Review of a minibinder against a putative gamma-glutamylcyclotransferase

The starting design is a 92-residue, three-helix minibinder that sits mainly against the helices of a putative gamma-glutamylcyclotransferase from Pentapetalae. All structures and changes in binding described here come from prediction, not experiment.

Target sequence: MEACNVFVYGTLIADDVVRILLKRVPPSSPAILHGYHRFSIKGRVYPAILPVDKKSVTGKVLMGITGRELDILDAFEDVEYERRDVEVALVESSEKLQAAVYVWGNSSDPDLHGEWDFEISCSARYSSIFHLCFKHEGMEEESHRGIPHNDSGFQGGA

Starting binder: SYERMVERLRELFQEMIQVIKDELAELRKELAANPGDEEIEALINGFEKMLEVAQEYFAKFEAAVANGESLKTLFDISYEGIVNMLKQPPKV

Co-folded model of the target and the binder:
Amino acid sequence: MEACNVFVYGTLIADDVVRILLKRVPPSSPAILHGYHRFSIKGRVYPAILPVDKKSVTGKVLMGITGRELDILDAFEDVEYERRDVEVALVESSEKLQAAVYVWGNSSDPDLHGEWDFEISCSARYSSIFHLCFKHEGMEEESHRGIPHNDSGFQGGA
Amino acid sequence: SYERMVERLRELFQEMIQVIKDELAELRKELAANPGDEEIEALINGFEKMLEVAQEYFAKFEAAVANGESLKTLFDISYEGIVNMLKQPPKV
Repeated sequence: MEACNVFVYGTLIADDVVRILLKRVPPSSPAILHGYHRFSIKGRVYPAILPVDKKSVTGKVLMGITGRELDILDAFEDVEYERRDVEVALVESSEKLQAAVYVWGNSSDPDLHGEWDFEISCSARYSSIFHLCFKHEGMEEESHRGIPHNDSGFQGGA
Repeated sequence: SYERMVERLRELFQEMIQVIKDELAELRKELAANPGDEEIEALINGFEKMLEVAQEYFAKFEAAVANGESLKTLFDISYEGIVNMLKQPPKV
């Protein structure tokens, strides 16, 4: 019971974001959450969902999320979202899974509108930042691999 | 070496800050061509907050370097900066 599934539908769809937060990319599969709609939020680059009859949200389910990792995700989503238990359907198999999902806490929020589009909001404008995050990760790996016993004068390499 | 890795990490920080500034410059041009566009305004606000966070953590990084802190501490500072930038904006 330590591990669970988490359905993600916004910025956490990007493996790059998940990797930065959790320091790994969990197994995932495309999934659909029925009975919800994914809104844009005025003034924000990230989305929100609320229950809306006969609507669906496409996203993916992250599998094997530990309790510690769930705490990290809760802190990232902060107070604006409430975590709820839902059932999602896997796109490729139609298999149903229980999962946690982050739902907007203010169901009457006038700032919610339209339909959020990942490609417009995240993909192109953040690509340079993601590239630098991977460079950072590579540098950190280098620092661990080469130099635990000799800090002065050592020019690590190959 | 410690000194070489510190300089590489400083350069990465500076490059990250410059990428954010470059994107803001582009967004401001887009807004000038589309006055009142709320989507562009939200993006500008988001990148402005991201820049504030990046600059705050760069200052923390430089202070840690001046205090002779370990590479682990320096990488922890930059990692925290990255995570907090991803939470921006305006909600972040």

The binder's first helix runs along target residues from Arg125 to Ser143, with salt bridges near both ends. Its second helix meets the target's Gly43, Val45, Tyr126 and Ile129. Its third covers the target's Ile20, His136 and Met139, and ends in a short tail near Tyr46 and Glu80. Each mutant is compared with the baseline, the best design up to that point. Substitutions are always in the binder.

Mutant 1. If Ile82→Val were made, predicted binding would be compromised. Ile82, on the third helix, packs against the target's Ile20, Cys133 and His136, and the mutant cannot be placed reliably. Valine is one carbon shorter and may underfill this space. The baseline stands.

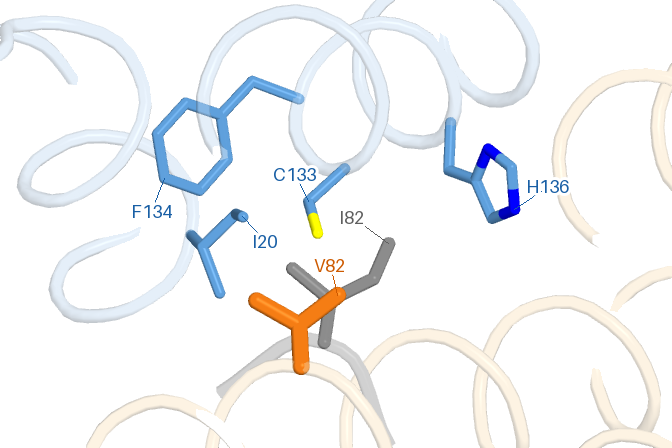
Ile82→Val near the target's Ile20, Cys133 and His136, with the old side chain gray, the new one orange and target residues blue. Dashes in these pictures mark polar contacts in a single prediction; the text follows the consensus of the predictions, so the two can differ.

Mutant 2. The short version for Leu9→Asn with Lys91→Phe: worse predicted binding. In the baseline, Leu9 on the first helix rests on the target's Met139, while Lys91 in the tail lies against Tyr46 and Glu80. The mutant's position is uncertain. A polar amide is a poor partner for methionine, and phenylalanine removes a positive charge near a glutamate, so either could contribute. Neither is kept.

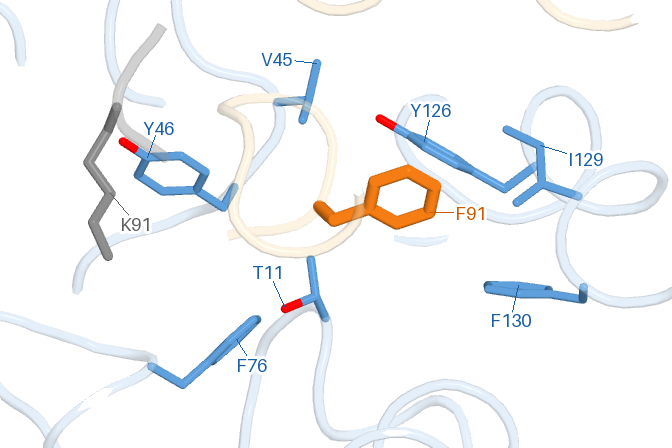
Lys91→Phe, overlaid on the earlier pose, near the target's Tyr46, Phe76 and Tyr126.

Mutant 3. For Arg8→Tyr, the prediction is weaker binding than the baseline. Arg8, on the first helix, lays its side chain on the target's Met139 and forms a salt bridge with Glu142. Tyrosine could offer packing but no charge, which may explain the loss, though there is no dependable pose to check. Arg8 stays.

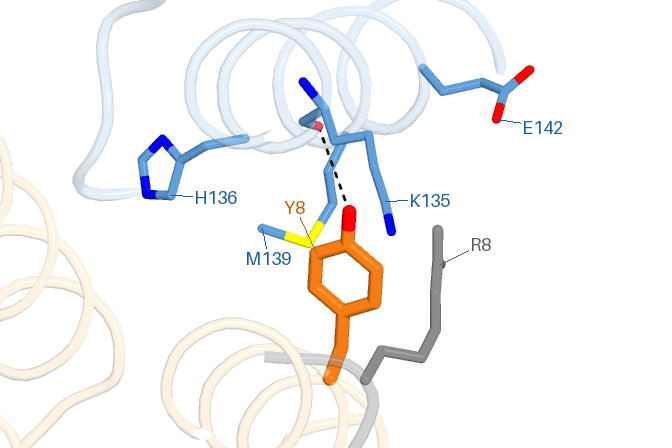
Arg8→Tyr beside the target's Met139 and Glu142.

Mutant 4. When Leu86→Ile and Lys91→Glu are modeled together, the complex is essentially unaffected. On the third helix, Leu86 touches the target's Ile20, whereas Ile86 also reaches Val17 and Phe76. Glu91 leaves Tyr46 and Glu80 for a salt bridge with the target's Arg44, and the binder's Glu38 loses its bridge to Lys42. Gains and losses may cancel, and the baseline is retained.

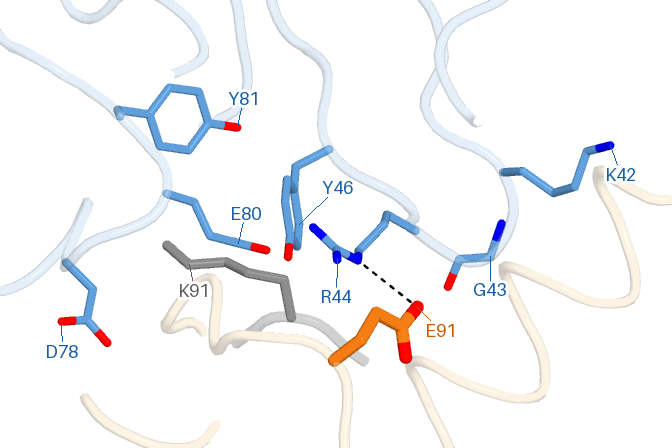
Lys91→Glu among the target's Arg44, Tyr46 and Glu80.

Mutant 5. With Glu39→Asp, binding would be expected to improve. Glu39, on the second helix, only grazes the target's His113, and the shorter aspartate has no consistent partner. Elsewhere, the binder's Leu27 gains packing on Arg125, while its Glu38 loses the bridge to Lys42. These contacts do not clearly explain the gain. Asp39 enters the baseline.

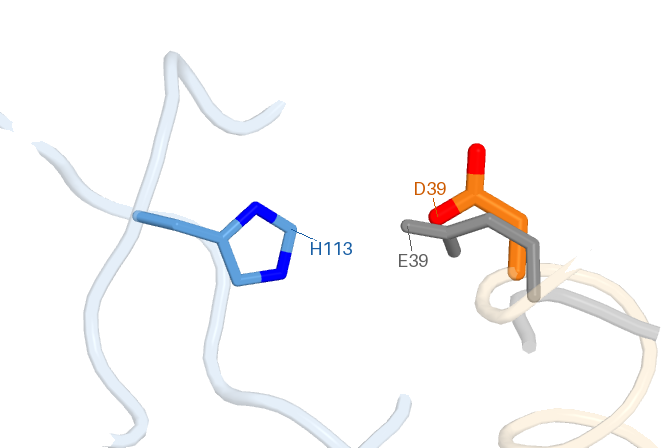
Glu39→Asp near the target's His113.

Mutant 6. In short, Glu23→Arg with Lys87→Phe is predicted to bind much worse. Glu23 on the first helix pairs with the target's Arg125, and Lys87 on the third lies against Phe76. No reliable arrangement emerges for the mutant. Putting one arginine opposite another could turn attraction into repulsion, but the effect of Phe87 cannot be separated out. Both are dropped.

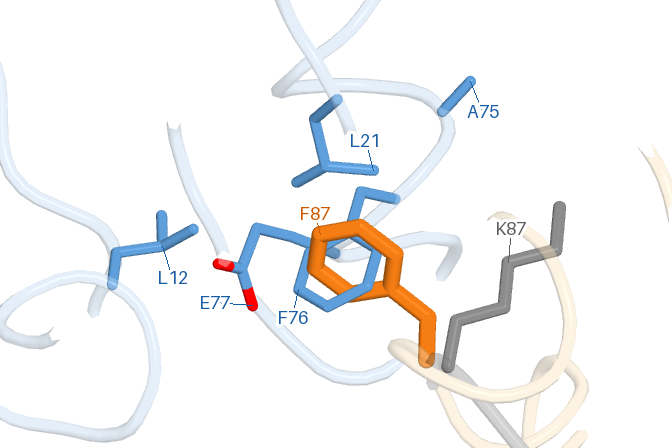
Lys87→Phe, overlaid on the earlier pose, near the target's Ala75, Phe76 and Glu77.

Mutant 7. The call for Leu43→Lys with Phe75→Trp is a large predicted loss of binding. Leu43 on the second helix packs against the target's Val45, and Phe75 on the third covers His136, Met139 and Glu140. The mutant finds no convincing pose. Lysine brings charge to a hydrophobic contact, and tryptophan may be too bulky for the site phenylalanine fills. The baseline stands.

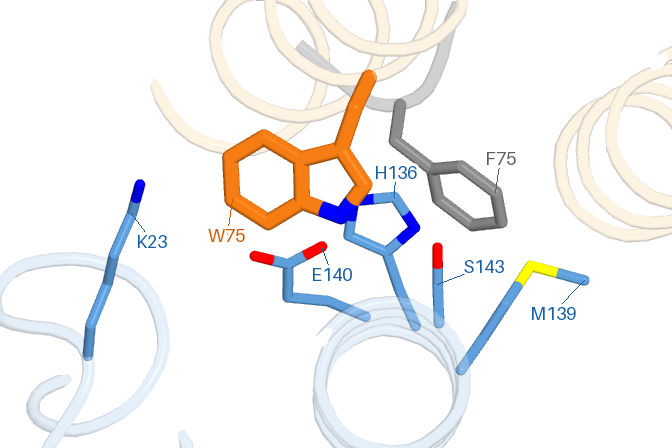
Phe75→Trp against the target's His136, Met139 and Glu140.

Mutant 8. Modeling Phe75→Met with Lys87→Phe destabilizes the complex. Met75 keeps the target's Met139 and Glu140 but loses His136. Phe87 keeps Phe76 and adds Val17 and Ile20. Among other shifts, the binder's Tyr79 picks up His136 and its Val19 leaves Leu132. The extra hydrophobic contact brings no net benefit, perhaps because a flexible methionine replaces the flat ring poorly, or because the lysine's charge is missed. Neither is kept.

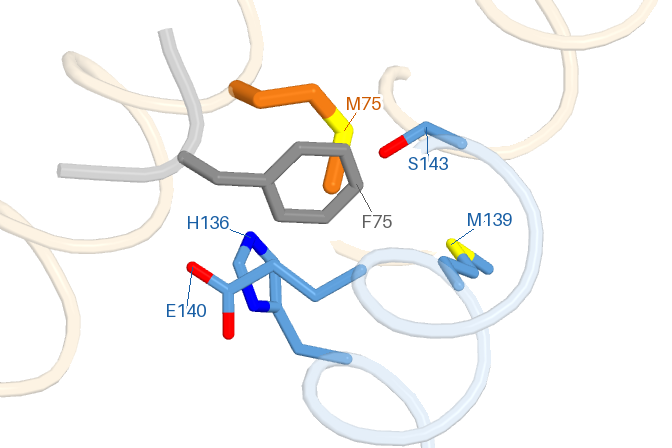
Phe75→Met beside the target's His136, Met139 and Glu140.

Mutant 9. If Leu86→Val were made, binding would be expected to suffer. Leu86 packs on the target's Ile20, and the valine mutant cannot be positioned with confidence. Isoleucine, also branched near the backbone, is tolerated in the pair tested in mutant 4, so lost reach seems a likelier cause than branching. Leu86 stays.

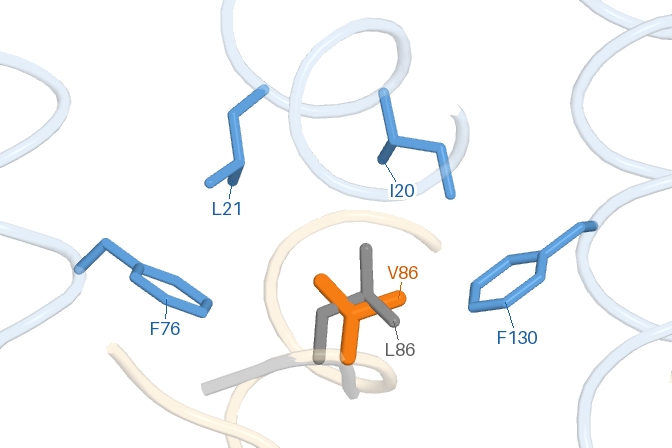
Leu86→Val near the target's Ile20, Leu21 and Phe76.

Mutant 10. The short version for Leu71→Asn with Ser78→Ala: far worse predicted binding. Both sit on the third helix, where Leu71 brushes the target's Ser143 and Ser78 hydrogen-bonds to His136. The mutant's placement is unresolved. Alanine cannot make that side-chain bond, and asparagine may destabilize the binder's own helix, but their shares are unknown. Both are discarded.

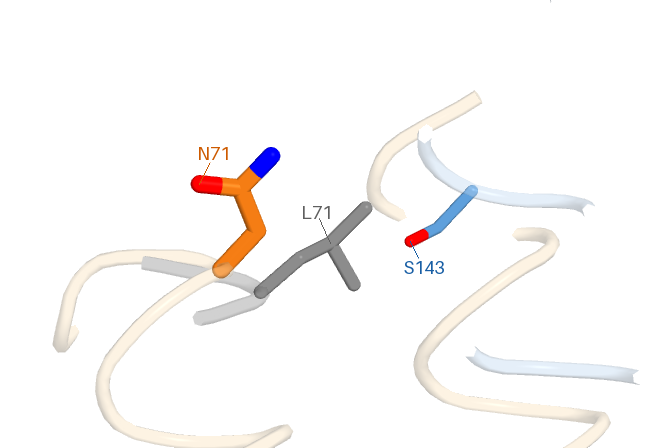
Leu71→Asn, overlaid on the earlier pose, near the target's Ser143.

Mutant 11. For Leu86→Ala, predicted binding falls far below the baseline. Alanine removes most of the side chain that meets the target's Ile20, and no trustworthy pose remains. The penalty exceeds that for valine, suggesting that this position needs hydrophobic bulk. Leu86 is retained.

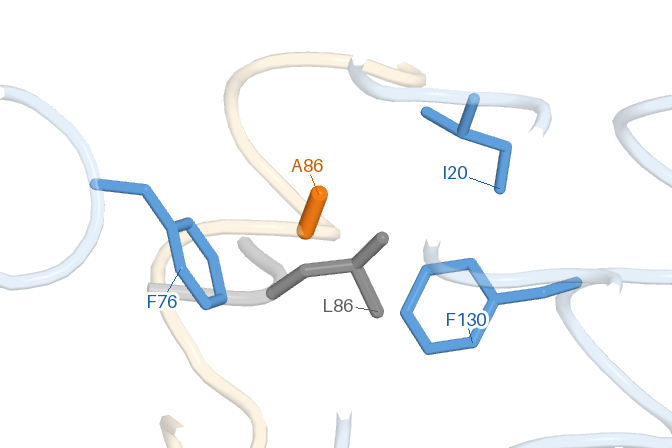
Leu86→Ala near the target's Ile20, Phe76 and Phe130.

Mutant 12. When Leu43→Val and Ser78→Tyr are modeled, the complex is strongly destabilized. The baseline residues meet the target's Val45 and His136, respectively, and the mutant's contacts cannot be read reliably. Valine may fall short of Val45, while a tyrosine ring may crowd the place where serine forms its hydrogen bond. Neither substitution is isolated, and neither is kept.

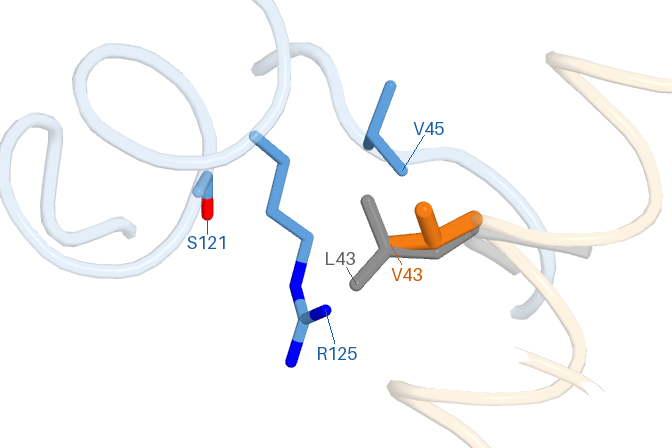
Leu43→Val near the target's Val45, Ser121 and Arg125.

Mutant 13. With Phe75→Arg, predicted binding would be severely compromised. The ring that covers the target's His136, Met139 and Glu140 is gone, and the mutant has no well-defined pose. Although Glu140 offers an opposite charge, shape and nonpolar packing seem to matter more here, consistent with the tryptophan and methionine mutants. Phe75 stays.

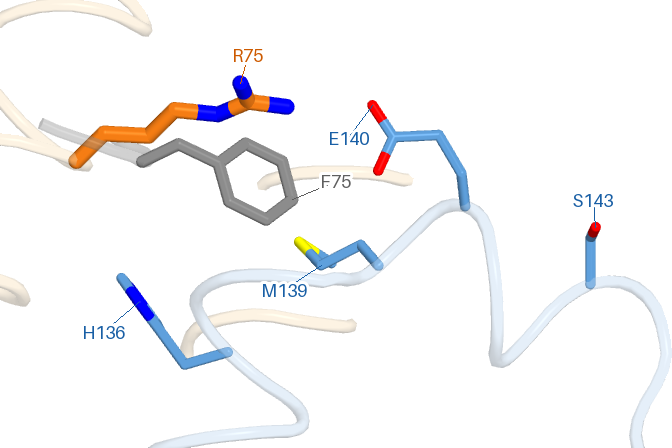
Phe75→Arg facing the target's His136, Met139 and Glu140.

Mutant 14. In short, Tyr79→Ser with Lys91→Arg is predicted to bind better. Tyr79, on the third helix, packs on the target's Ile20 and Lys23 and hydrogen-bonds to the backbone of Ile20 and Leu21. Ser79 only skims His136 and Glu140. Lys91 has no stable partner in this baseline, and Arg91 just reaches Glu80.

Elsewhere, the binder's Met16 gains Ile129, Ser78 packs on His136 and Asn45 bonds to the backbone of Gly43, while Glu23 loses its bridge to Arg125. Removing the ring may let the helices settle differently, but the local contacts do not explain the gain, and neither substitution can take sole credit. Both enter the baseline.

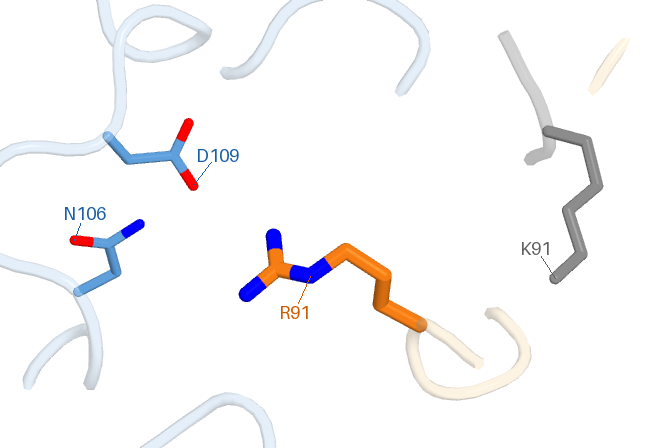
Lys91→Arg, with the old binder overlaid on the new pose and the target's Asn106 and Asp109 drawn.

Mutant 15. The call for Pro90→Ala is a large predicted gain in binding. Pro90, in the tail, has no lasting target contact, whereas Ala90 packs against the target's Thr11 and Val17. The binder's Pro89 now meets Tyr126, Asp39 meets Ile120 and Glu23 regains Arg125, although Val19 leaves Leu132. Releasing proline's backbone constraint plausibly lets the tail lie along the target. Ala90 is kept.

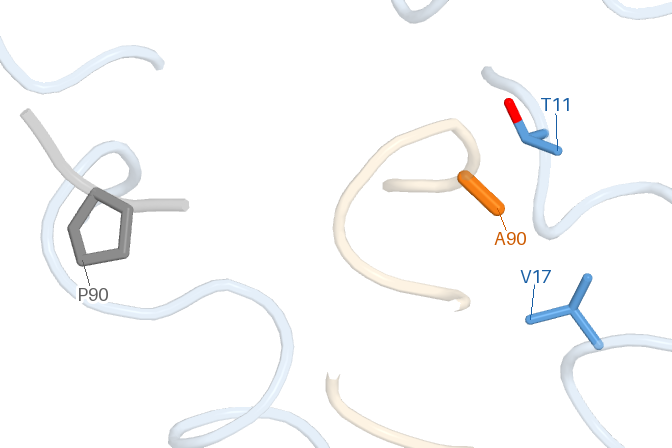
Pro90→Ala beside the target's Thr11 and Val17.

Mutant 15 is the best design overall, predicted to bind far better than the start and with a confidently modeled interface. It carries Glu39→Asp, Tyr79→Ser, Pro90→Ala and Lys91→Arg.

Final binder: SYERMVERLRELFQEMIQVIKDELAELRKELAANPGDEDIEALINGFEKMLEVAQEYFAKFEAAVANGESLKTLFDISSEGIVNMLKQPARV

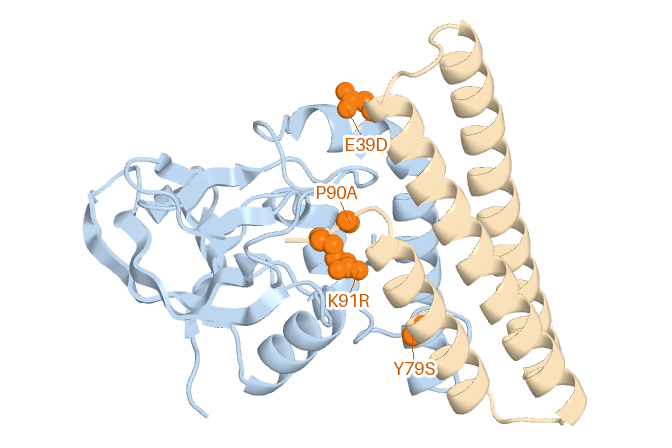
The final complex, with the target pale blue, the binder pale orange and side chains that differ from the start as orange spheres.

In this model, the binder's Ser79 hydrogen-bonds to the target's Glu140, and the tail is closely engaged. Arg91 packs among the target's Tyr46, Phe76, Glu77 and Tyr81, forms a salt bridge with Glu80 and makes a backbone hydrogen bond with Thr11. Val92 adds backbone bonds to the target's Tyr9 and Gly10.

The predictions favor a well-fitted hydrophobic face on the binder's third helix: phenylalanine at 75 over the target's His136 and Met139, isoleucine at 82 against Cys133 and His136, and a leucine-sized residue at 86 against Ile20. They also favor Arg8 opposite the target's Glu142, and a tail with alanine at 90. Support for Leu9, Glu23, Leu43 and the small polar Ser78, and for Ser79 with Arg91, comes only from paired substitutions. The changes to avoid are shrinking 82 or 86, putting arginine at 75, restoring proline at 90 and, less certainly, placing a positive charge opposite the target's Arg125.